A cysteine sits between a leucine and a nearby asparagine on a helix of our target, the LexA repressor DNA-binding domain-containing protein from Enterococcus. A nanobody reaches this helix and another near the C-terminus with its three binding loops, CDR1, CDR2 and CDR3. Every structure and binding effect here is inferred by computation, and none has been observed.

Target sequence: MKTANRILLCIFNYRQEHDYSPAVREICGIVGLSSSSTVHKYMNRLREQKLINYVDGKSRTTTITAKGHKLVHELLNQHKKLSL

Starting nanobody: QVQLQESGGGLVQAGGSLRLSCAASGRDFDLYSMGWFRQAPGKEREFVAAIGAFSGSTKYVDSVKGRFTISRDNSKNTVYLEMNSLKPEDTAVYYCGAILMTRRTTTSVSGVDYWGQGTQVTVSS

Computed backbone of the complex, before any changes:
């Protein structure tokens, strides 16, 4: 699975568990990336694709758009089908 | 298809310990929440413990809290249940369940997407 999509799923899962958004540093630890700048690069890509929103320079402001939620469900449904 | 295989069950005296393992097949194991459930003779299958997707939080039914510990090793596609201070009422078939992260709950039998075949735990008095 592509790293950007793993980060999207990580954000989705974290918000389900905590009712608030993860910090970039927490995303790094959860997905196994060594650098916050790498996570920022993928998060910017996700925002450009209109899958997430966040406020530059503010922690824990990431939200998932309606398009982002649709992709989360498509990724998990496709994964379930391929596992059949 | 995710396939789950439990192991580590057996016969143990009250007060004893067992460690159950559940090996999962397939990729992206860390995308699933994992749960342990149990079914005693004549009873419905019930929730025991769950661990969230990735390296998520743990949940336990009250009757096992402090005695059982759920953990996961995503590098080995395996979830564990360490059971200490076992009691005769813990006697049951223990099932591993995989739950897609889009489920609202990890503690419900109806929310489990894939089941293992079960492993028997028998605690003698």
């Amino acid at each position: 699975m592509k790293t950007a999509n793993r980060i999207l799923l990580c954000i989705f899962n974290y918000r389900q568990e905590h009712d608030y958004s993860p910090a970039v540093r927490e995303i790094c630890g959860i997905v196994g990336l060594s650098s916050s700048s790498t996570v920022h690069k993928y998060m910017n890509r996700l925002r450009e694709q209109k899958l997430i929103n966040y406020v530059d320079g503010k922690s824990r402001t990431t939200t998932i758009t309606a398009k982002g939620h649709k992709l989360v469900h498509e990724l998990l449904n496709q994964h379930k089908k391929l596992s059949l | 298809q995710v396939q789950l295989q439990e192991s580590g069950g057996g016969l143990v005296q009250a007060g004893g310990s067992l460690r159950l393992s559940c090996a999962a097949s397939g990729r992206d194991f860390d995308l699933y929440s994992m749960g342990w459930f149990r079914q005693a003779p004549g009873k419905e299958r019930e929730f025991v413990a769950a661990i969230g997707a990735f390296s998520g939080s743990t949940k336990y039914v009250d009757s096992v809290k402090g005695r059982f510990t759920i953990s996961r090793d995503n590098s080995k596609n395996t979830v564990y249940l360490e059971m200490n201070s076992l009691k005769p009422e813990d006697t049951a078939v223990y099932y591993c369940g995989a739950i897609l992260m889009t489920r609202r709950t990890t503690t419900s039998v109806s929310g489990v997407d894939y089941w293992g075949q079960g492993t028997q735990v028998t605690v003698s008095s």

Numbering runs sequentially along each chain. Changed residues are the nanobody's, and the partners they touch are the target's. Each step modifies the baseline, the best design so far, and is compared with it.

## Step 1: CDR2

What does Phe54Leu + Ser57Gln do? Phe54 rests against target Leu9, Cys10, Asn13 and Ile30, while Ser57 grazes Glu17.

Computed binding goes down, so the baseline stays. Gln57 hydrogen-bonds to His18, but Leu54 reaches only Leu9 and Cys10. The lost coverage may outweigh the new bond.

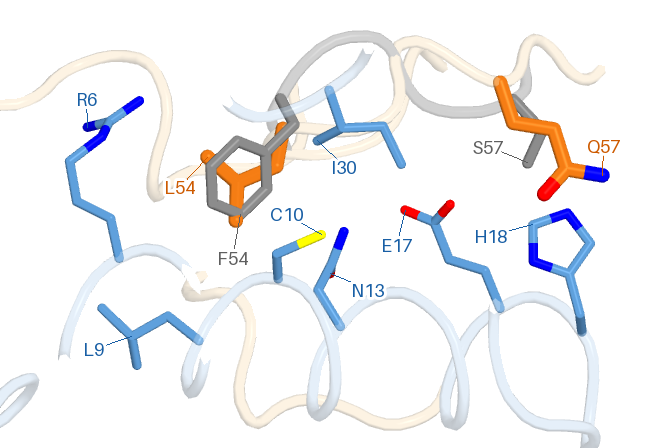
Phe54Leu + Ser57Gln near target Leu9, Cys10 and His18, with old side chains gray, new ones orange and target residues blue. Dashes in these pictures mark polar contacts in a single prediction; the text counts only contacts that most of the models share.

## Step 2: CDR2 and CDR3

How about Phe54Met + Ser55Val + Thr102Tyr? Phe54 covers the patch around target Cys10, Ser55 has no stable partner, and Thr102 touches Leu76.

The predicted effect is positive, and this becomes the baseline. Met54 lies against Arg6, Leu9 and Cys10, and Val55 against Asn13, Tyr14 and Glu17. Both backbones hydrogen-bond to Asn13. Tyr102 spans Phe12, His73 and Leu76, and the backbones of nanobody residues 101 and 102 bond to Gln16. Fuller packing plausibly seats both loops, though no single change can take the credit.

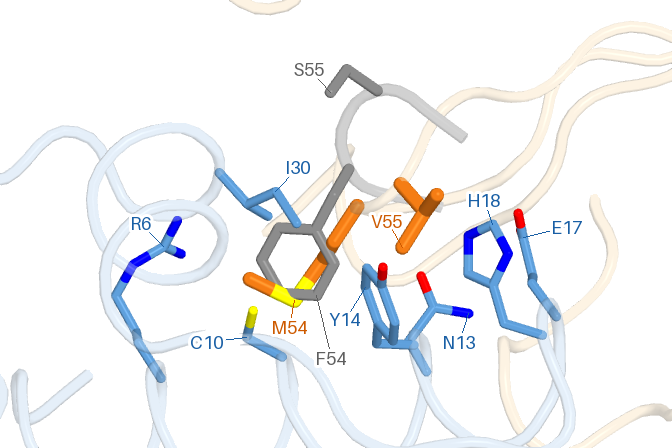
Phe54Met + Ser55Val with target Arg6, Cys10, Asn13 and Tyr14.

## Step 3: Smaller side chains

What follows from Ala53Gly + Val55Ser + Tyr102Thr? Ala53 brushes target Asn13 and Glu17, Val55 covers Asn13, Tyr14 and Glu17, and Tyr102 spans Phe12, His73 and Leu76.

Computed binding goes down. Gly53 has no lasting contact, Ser55 bonds to Glu17, and Thr102 keeps only Leu76. The backbone bonds to Asn13 and Gln16 vanish, suggesting that side-chain packing helps hold them in place.

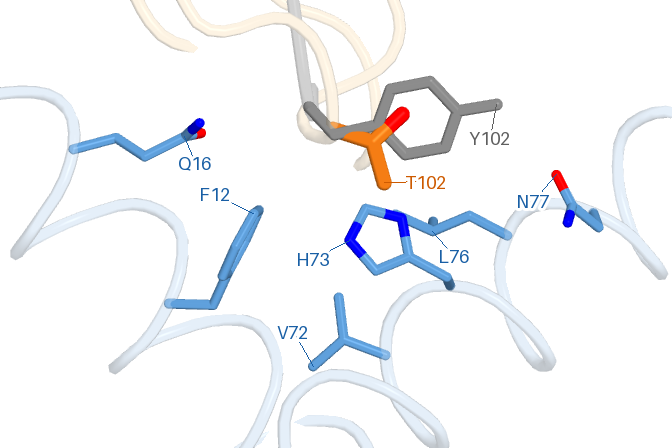
Tyr102Thr with target Phe12, His73 and Leu76.

## Step 4: Relocating a ring

How does Arg27Asn + Val55Tyr + Tyr102Ala fare? Arg27 in CDR1 skims target His79, Val55 sits on Asn13, Tyr14 and Glu17, and Tyr102 bridges Phe12 and Leu76.

The predicted effect is negative. Asn27 still skims His79. Tyr55 adds Ile30 and bonds to the backbone of Cys10 and Tyr14, but Ala102 touches only Phe12. Again the backbone bonds to Asn13 and Gln16 disappear, which may cost more than the ring gains.

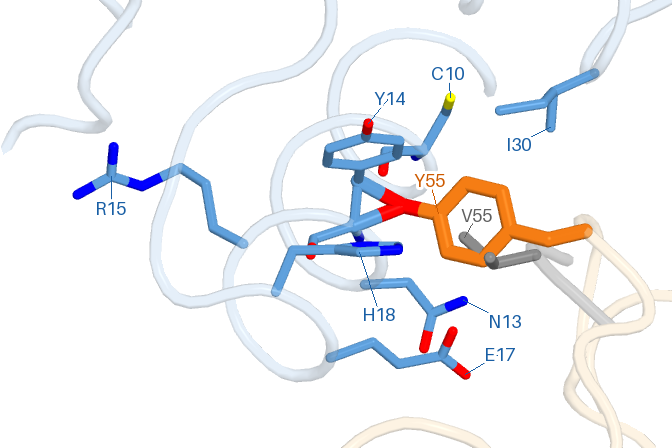
Val55Tyr with target Cys10, Tyr14 and Ile30.

## Step 5: Around Arg6

What comes of Asp30Tyr + Met54Asn? Asp30 in CDR1 forms a salt bridge with target Arg6, and Met54 touches Arg6, Leu9 and Cys10.

Computed binding goes down sharply, and no reliable pose emerges. Losing a charge pair or putting an amide on a greasy patch could each be responsible.

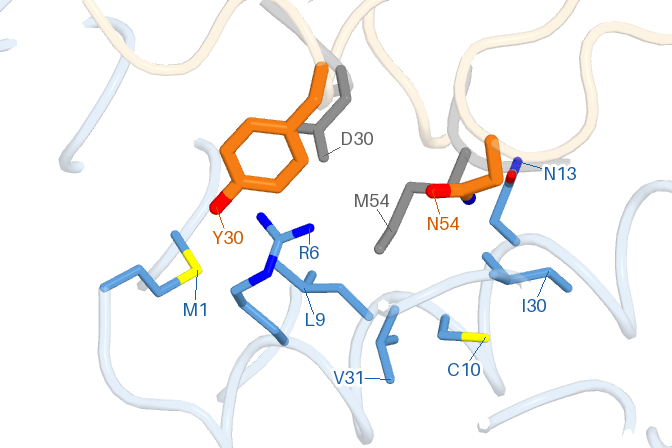
Asp30Tyr + Met54Asn laid onto the earlier pose, near target Arg6, Leu9 and Cys10.

## Step 6: Positions 57 and 102

And Ser57Val + Tyr102His? Ser57 now hydrogen-bonds to target Glu17, while Tyr102 touches Phe12, His73 and Leu76 and bonds through its backbone to Gln16.

Computed binding goes up, and both changes carry forward. Val57 packs against Glu17, whose side chain has a nonpolar stem. His102 keeps the same packing partners but drops the Gln16 bond, and nanobody Leu100 leaves Leu76. These contacts do not readily explain the gain.

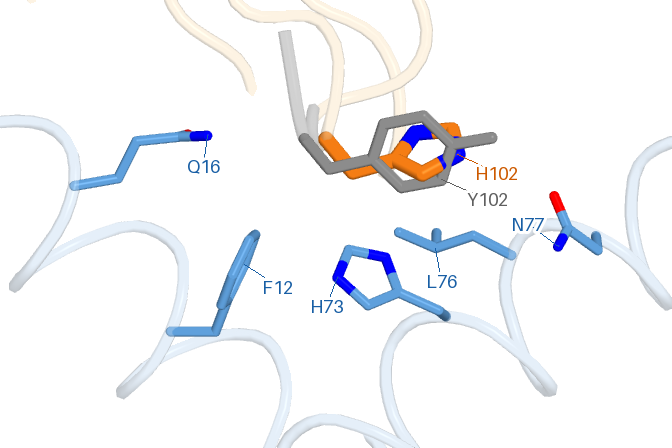
Tyr102His with target Phe12, Gln16, His73 and Leu76.

## Step 7: Near Lys80

Where does Ser33Ile + Leu100Met + Arg103Thr lead? Ser33 in CDR1 has no steady partner. In CDR3, Leu100 leans on target Lys80, and Arg103 lies near that same positive charge.

The predicted effect is positive, giving a new baseline. Ile33 remains without a partner, Met100 settles on Leu76, and Thr103 grazes Gln16. Nanobody His102 and Arg104 engage Gln16, and Thr105 bonds to Glu17, although Tyr32 leaves His79 and Met101 leaves Phe12. Relief of charge repulsion may help CDR3 settle, but the changes are not tested separately.

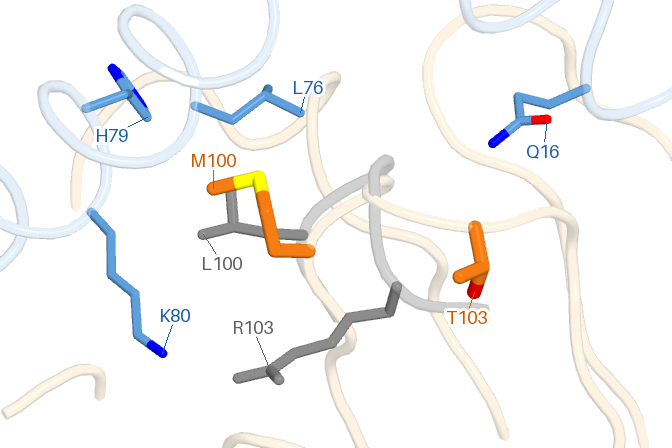
Leu100Met + Arg103Thr with target Gln16, Leu76 and Lys80.

## Step 8: Around Asn13

What happens with Met54Phe + Val55Ser + Met101Leu? Met54, now also reaching target Ile30, and Val55 both bond to Asn13. Met101 lies against Leu9, Asn13 and Leu76.

The predicted effect is strongly negative, with no dependable pose. The starting design binds in the model with Phe54 and Ser55, so branched Leu101, or the combination, may be the obstacle.

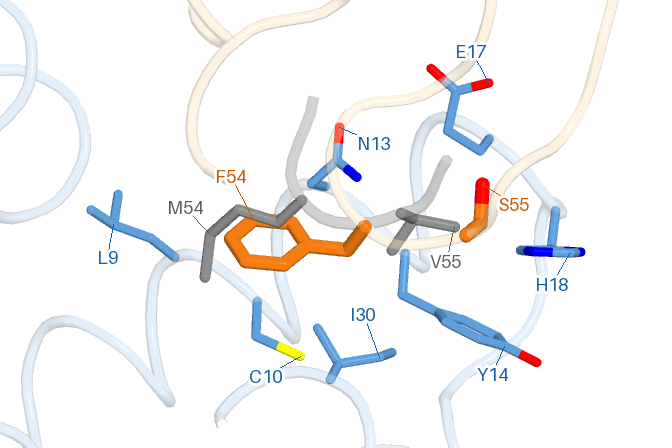
Met54Phe + Val55Ser with target Leu9, Cys10, Asn13 and Tyr14.

## Step 9: Positions 53, 55 and 102

What should we expect of Ala53Val + Val55Tyr + His102Met? Ala53 just reaches target Asn13, Val55 packs against it, and His102 contacts Gln16 and Leu76.

Computed binding goes far down, and the complex cannot be placed with confidence. Tyr55 finds a pose in step 4, so crowding at 53 or losing the ring at 102 may contribute.

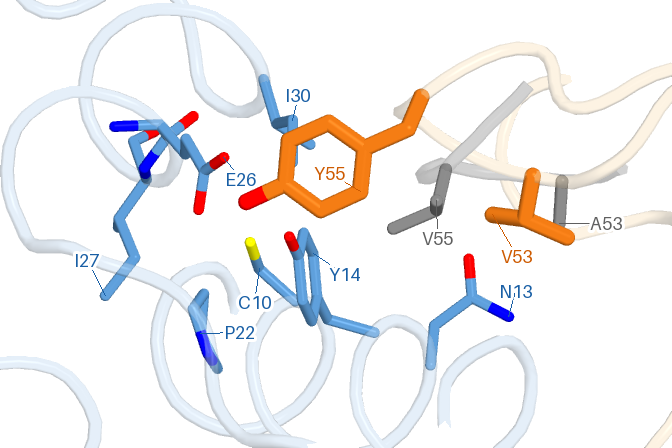
Ala53Val + Val55Tyr laid onto the earlier pose, near target Cys10, Asn13 and Tyr14.

## Step 10: Two glutamines

What does Arg104Gln + Tyr114Gln bring to CDR3? Arg104 lies along target Gln16 and bonds to its backbone, while Tyr114 has no regular contact.

A large negative effect is predicted. Gln104 loses hold, and Gln114 only brushes Leu84. Nanobody Met100 gains Lys80, but Thr105 releases Glu17 and Met101 leaves Leu9. Arginine's reach may help anchor the loop.

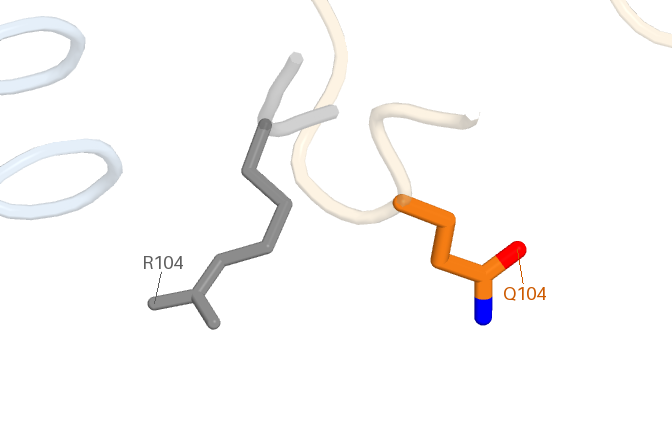
Arg104Gln, with the old nanobody laid onto the new pose and no target residue close enough to draw.

## Step 11: Neighbors in CDR2

How does the site respond to Met54Ser + Val55Leu? Met54 covers target Arg6, Leu9, Cys10 and Ile30, and Val55 covers Asn13, Tyr14 and Glu17.

Computed binding goes down steeply, leaving no trustworthy pose. Serine is probably too short and polar for the patch, though leucine's different shape could also matter.

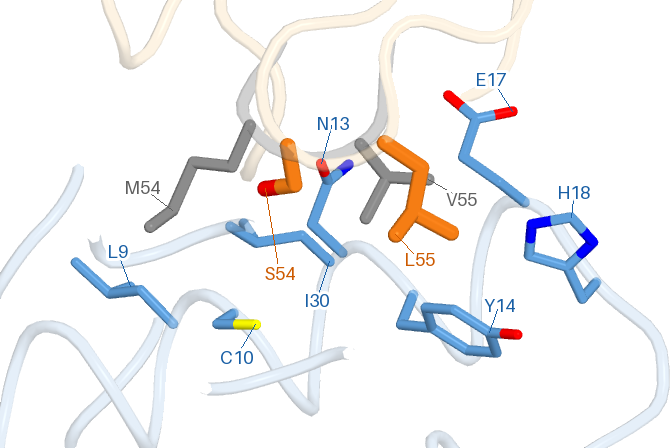
Met54Ser + Val55Leu laid onto the earlier pose, near target Cys10, Asn13 and Ile30.

## Step 12: Hydrophobic side chains

What about Arg27Met + Ala53Leu + His102Ile? Arg27 skims target His79 and Leu82, Ala53 skims Asn13, and His102 meets Gln16 and Leu76.

The predicted effect is heavily negative, and the pose is uncertain. As in step 9, position 53 grows while 102 loses its ring, so the two explanations remain entangled.

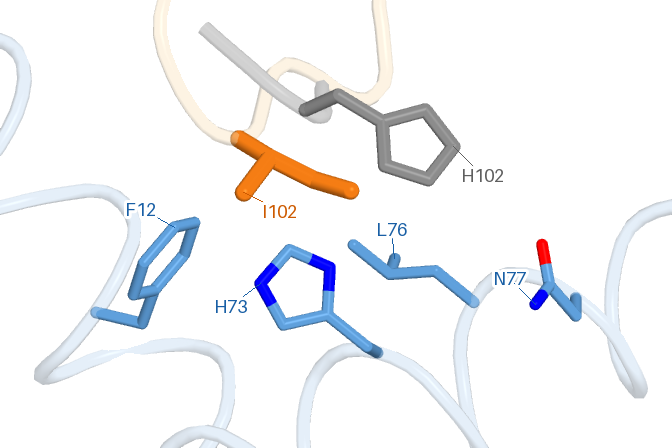
His102Ile with target Phe12, His73 and Leu76.

## Step 13: CDR1 and position 114

What results from Leu31Pro + Tyr32Val + Tyr114Glu? Leu31 rests on target His79, Tyr32 grazes Ser83, and Tyr114 lacks a steady partner.

Computed binding goes a long way down, with no credible pose. Such light contacts explain little, but proline restricts the backbone and might reshape CDR1.

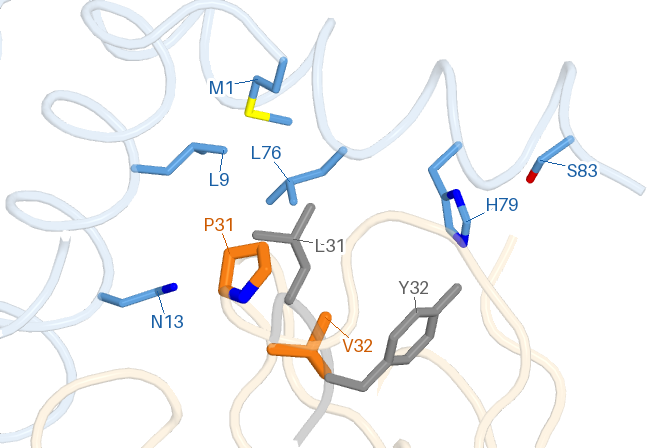
Leu31Pro + Tyr32Val with target His79 and Ser83.

## Step 14: Around Leu76

How does Met100Leu + Met101Tyr + His102Val turn out? All three original residues touch target Leu76. Met101 also reaches Leu9 and Asn13, and His102 bonds to Gln16.

The predicted effect is very negative, and no pose is secure. Earlier baselines carry Leu100, which points toward the other changes. A rigid tyrosine may not fit where methionine bends between helices.

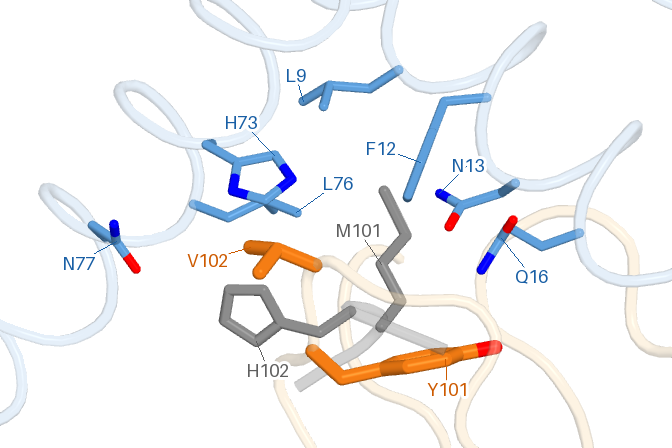
Met101Tyr + His102Val with target Leu9, Asn13 and Leu76.

## Step 15: Hydroxyl groups

What does Val55Thr + Val57Ser + Arg104Ser do? Both valines touch target Glu17, Val55 also covers Asn13 and Tyr14, and Arg104 holds Gln16.

Computed binding goes down markedly. Thr55 preserves valine's contacts and adds a bond to Asn13, and nanobody Tyr32 bonds to Ser83. However, Ser57 scarcely reaches Glu17 and Ser104 detaches. Met100 loses Leu76, Met101 loses Leu9, and His102 loses its Gln16 bond, so a loosened CDR3 seems the likelier cause.

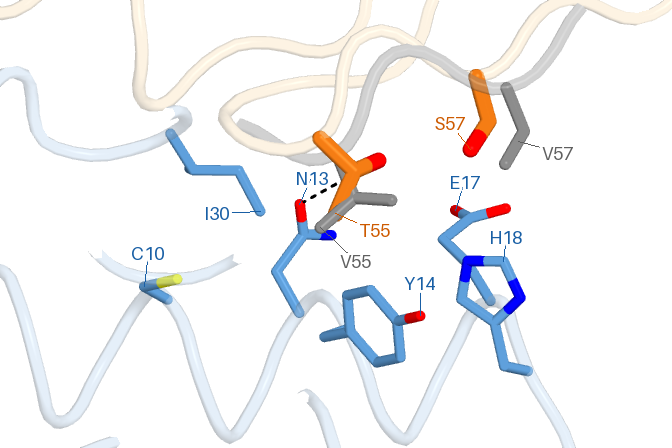
Val55Thr + Val57Ser with target Asn13, Tyr14 and Glu17.

## Step 16: Larger side chains

What follows from Ala53Tyr + Thr105Arg? Ala53 lightly touches target Asn13, and Thr105 bonds to Glu17 through both backbone and side chain.

The effect is predicted to be strongly negative, without a convincing pose. Arginine could in principle pair with Glu17, but it removes threonine's hydroxyl, and tyrosine may crowd position 53.

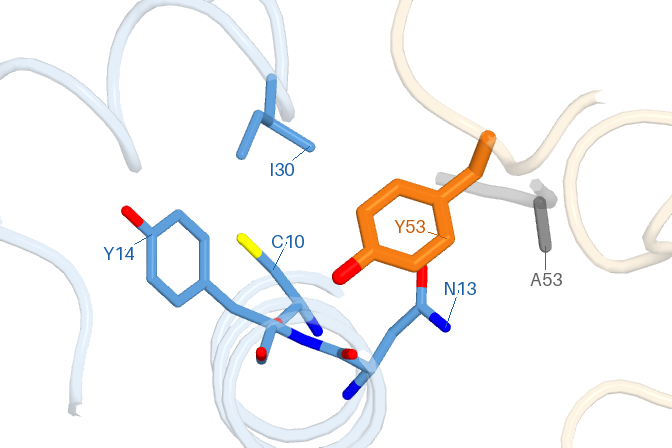
Ala53Tyr laid onto the earlier pose, near target Cys10, Asn13 and Tyr14.

## Step 17: Charged positions

And Arg27Lys + Asp30Arg + Arg104Pro? Arg27 brushes target His79 and Leu82, Asp30 pairs with Arg6, and Arg104 binds Gln16.

Computed binding goes down greatly, and the pose is unresolved. Arg30 would face a like charge, while proline cannot supply arginine's hydrogen bond. Either could account for the loss.

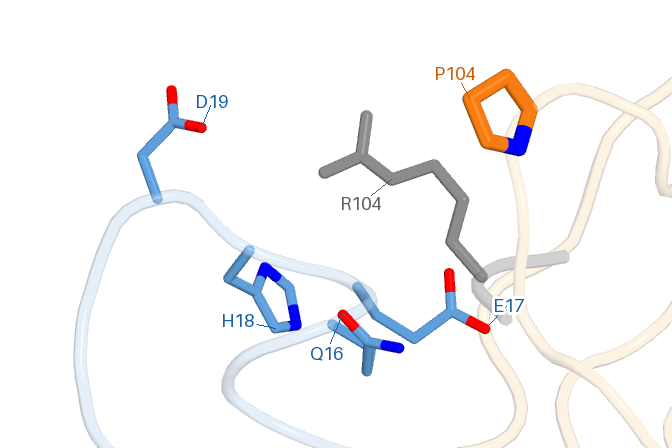
Arg104Pro laid onto the earlier pose, near target Gln16 and Glu17.

## Step 18: Relocating an arginine

What comes of Met101Arg + Arg104Ser? Met101 nestles among target Leu9, Asn13 and Leu76, and Arg104 lies along Gln16.

The predicted effect is large and negative. Arg101 ends up near positive Lys80, and Ser104 barely reaches Gln16. CDR2 gains contacts with Glu17 and His18 but loses its backbone bonds to Asn13, and nanobody Thr105 loses its backbone bond to Glu17. Repulsion and lost packing probably shift the interface.

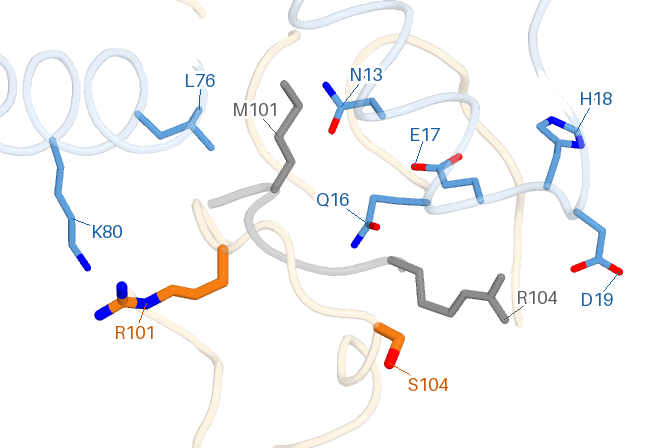
Met101Arg + Arg104Ser with target Gln16, Leu76 and Lys80.

## Step 19: Both ends of CDR3

How does Met100Trp + Tyr114Gln fare? Met100 touches target Leu76, and Tyr114 has no stable contact.

Computed binding goes down substantially. Trp100 bonds to the Leu76 backbone and covers Leu76 and His79, while Gln114 finds no partner. Nanobody Asp28 and Leu31 leave His79, Asp28 for Arg6 and Leu31 for Met1 and Leu9. The bulky ring may displace CDR1, although Tyr114Gln, shared with step 10, could itself be harmful.

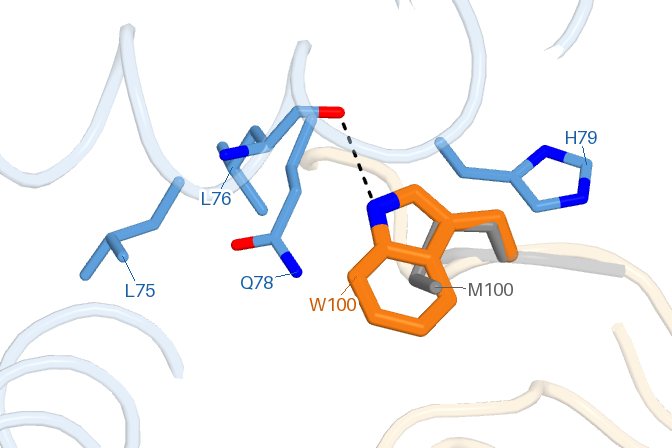
Met100Trp, with the old nanobody laid onto the new pose, near target Leu76 and His79.

## What the target wants

The best design is the baseline from step 7, carrying Ser33Ile + Phe54Met + Ser55Val + Ser57Val + Leu100Met + Thr102His + Arg103Thr. Its computed binding is far above the start's, and its interface is confidently modelled.

Final nanobody: QVQLQESGGGLVQAGGSLRLSCAASGRDFDLYIMGWFRQAPGKEREFVAAIGAMVGVTKYVDSVKGRFTISRDNSKNTVYLEMNSLKPEDTAVYYCGAIMMHTRTTTSVSGVDYWGQGTQVTVSS

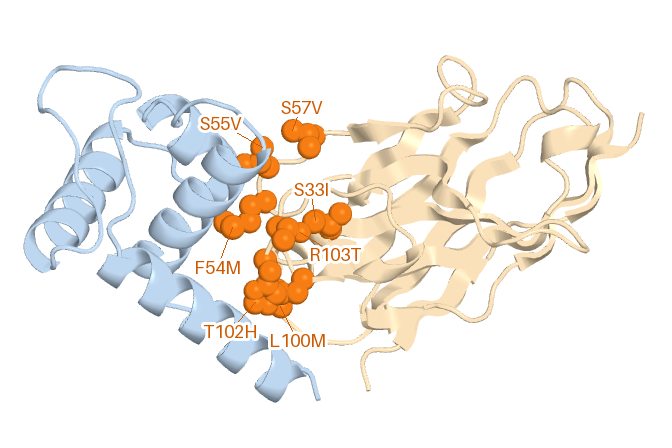
The whole final complex, with the target pale blue, the nanobody pale orange and side chains that differ from the start as orange spheres.

In CDR2, the predictions favor flexible, nonpolar Met54 over target Leu9, Cys10 and Ile30, with compact valines at 55 and 57 against Glu17. The backbones of 54 and 55 bond to Asn13. In CDR3, they favor methionines at 100 and 101 and a ring, here histidine, at 102, all against Leu76. Long Arg104 holds Gln16, and Thr105 offers a hydroxyl to Glu17. In CDR1, acidic Asp30 pairs with Arg6, while Asp28 and Leu31 meet His79.

The predictions disfavor positive charge near target Arg6 or Lys80, and on the nanobody, bulk at 53, small polar residues at 54 and shorter side chains at 104. Because every step combines changes, these preferences are inferences about individual positions. Across them, designs that preserve the backbone bonds to Asn13 and the hold on Gln16 are generally predicted to bind better than those that trade them for new contacts.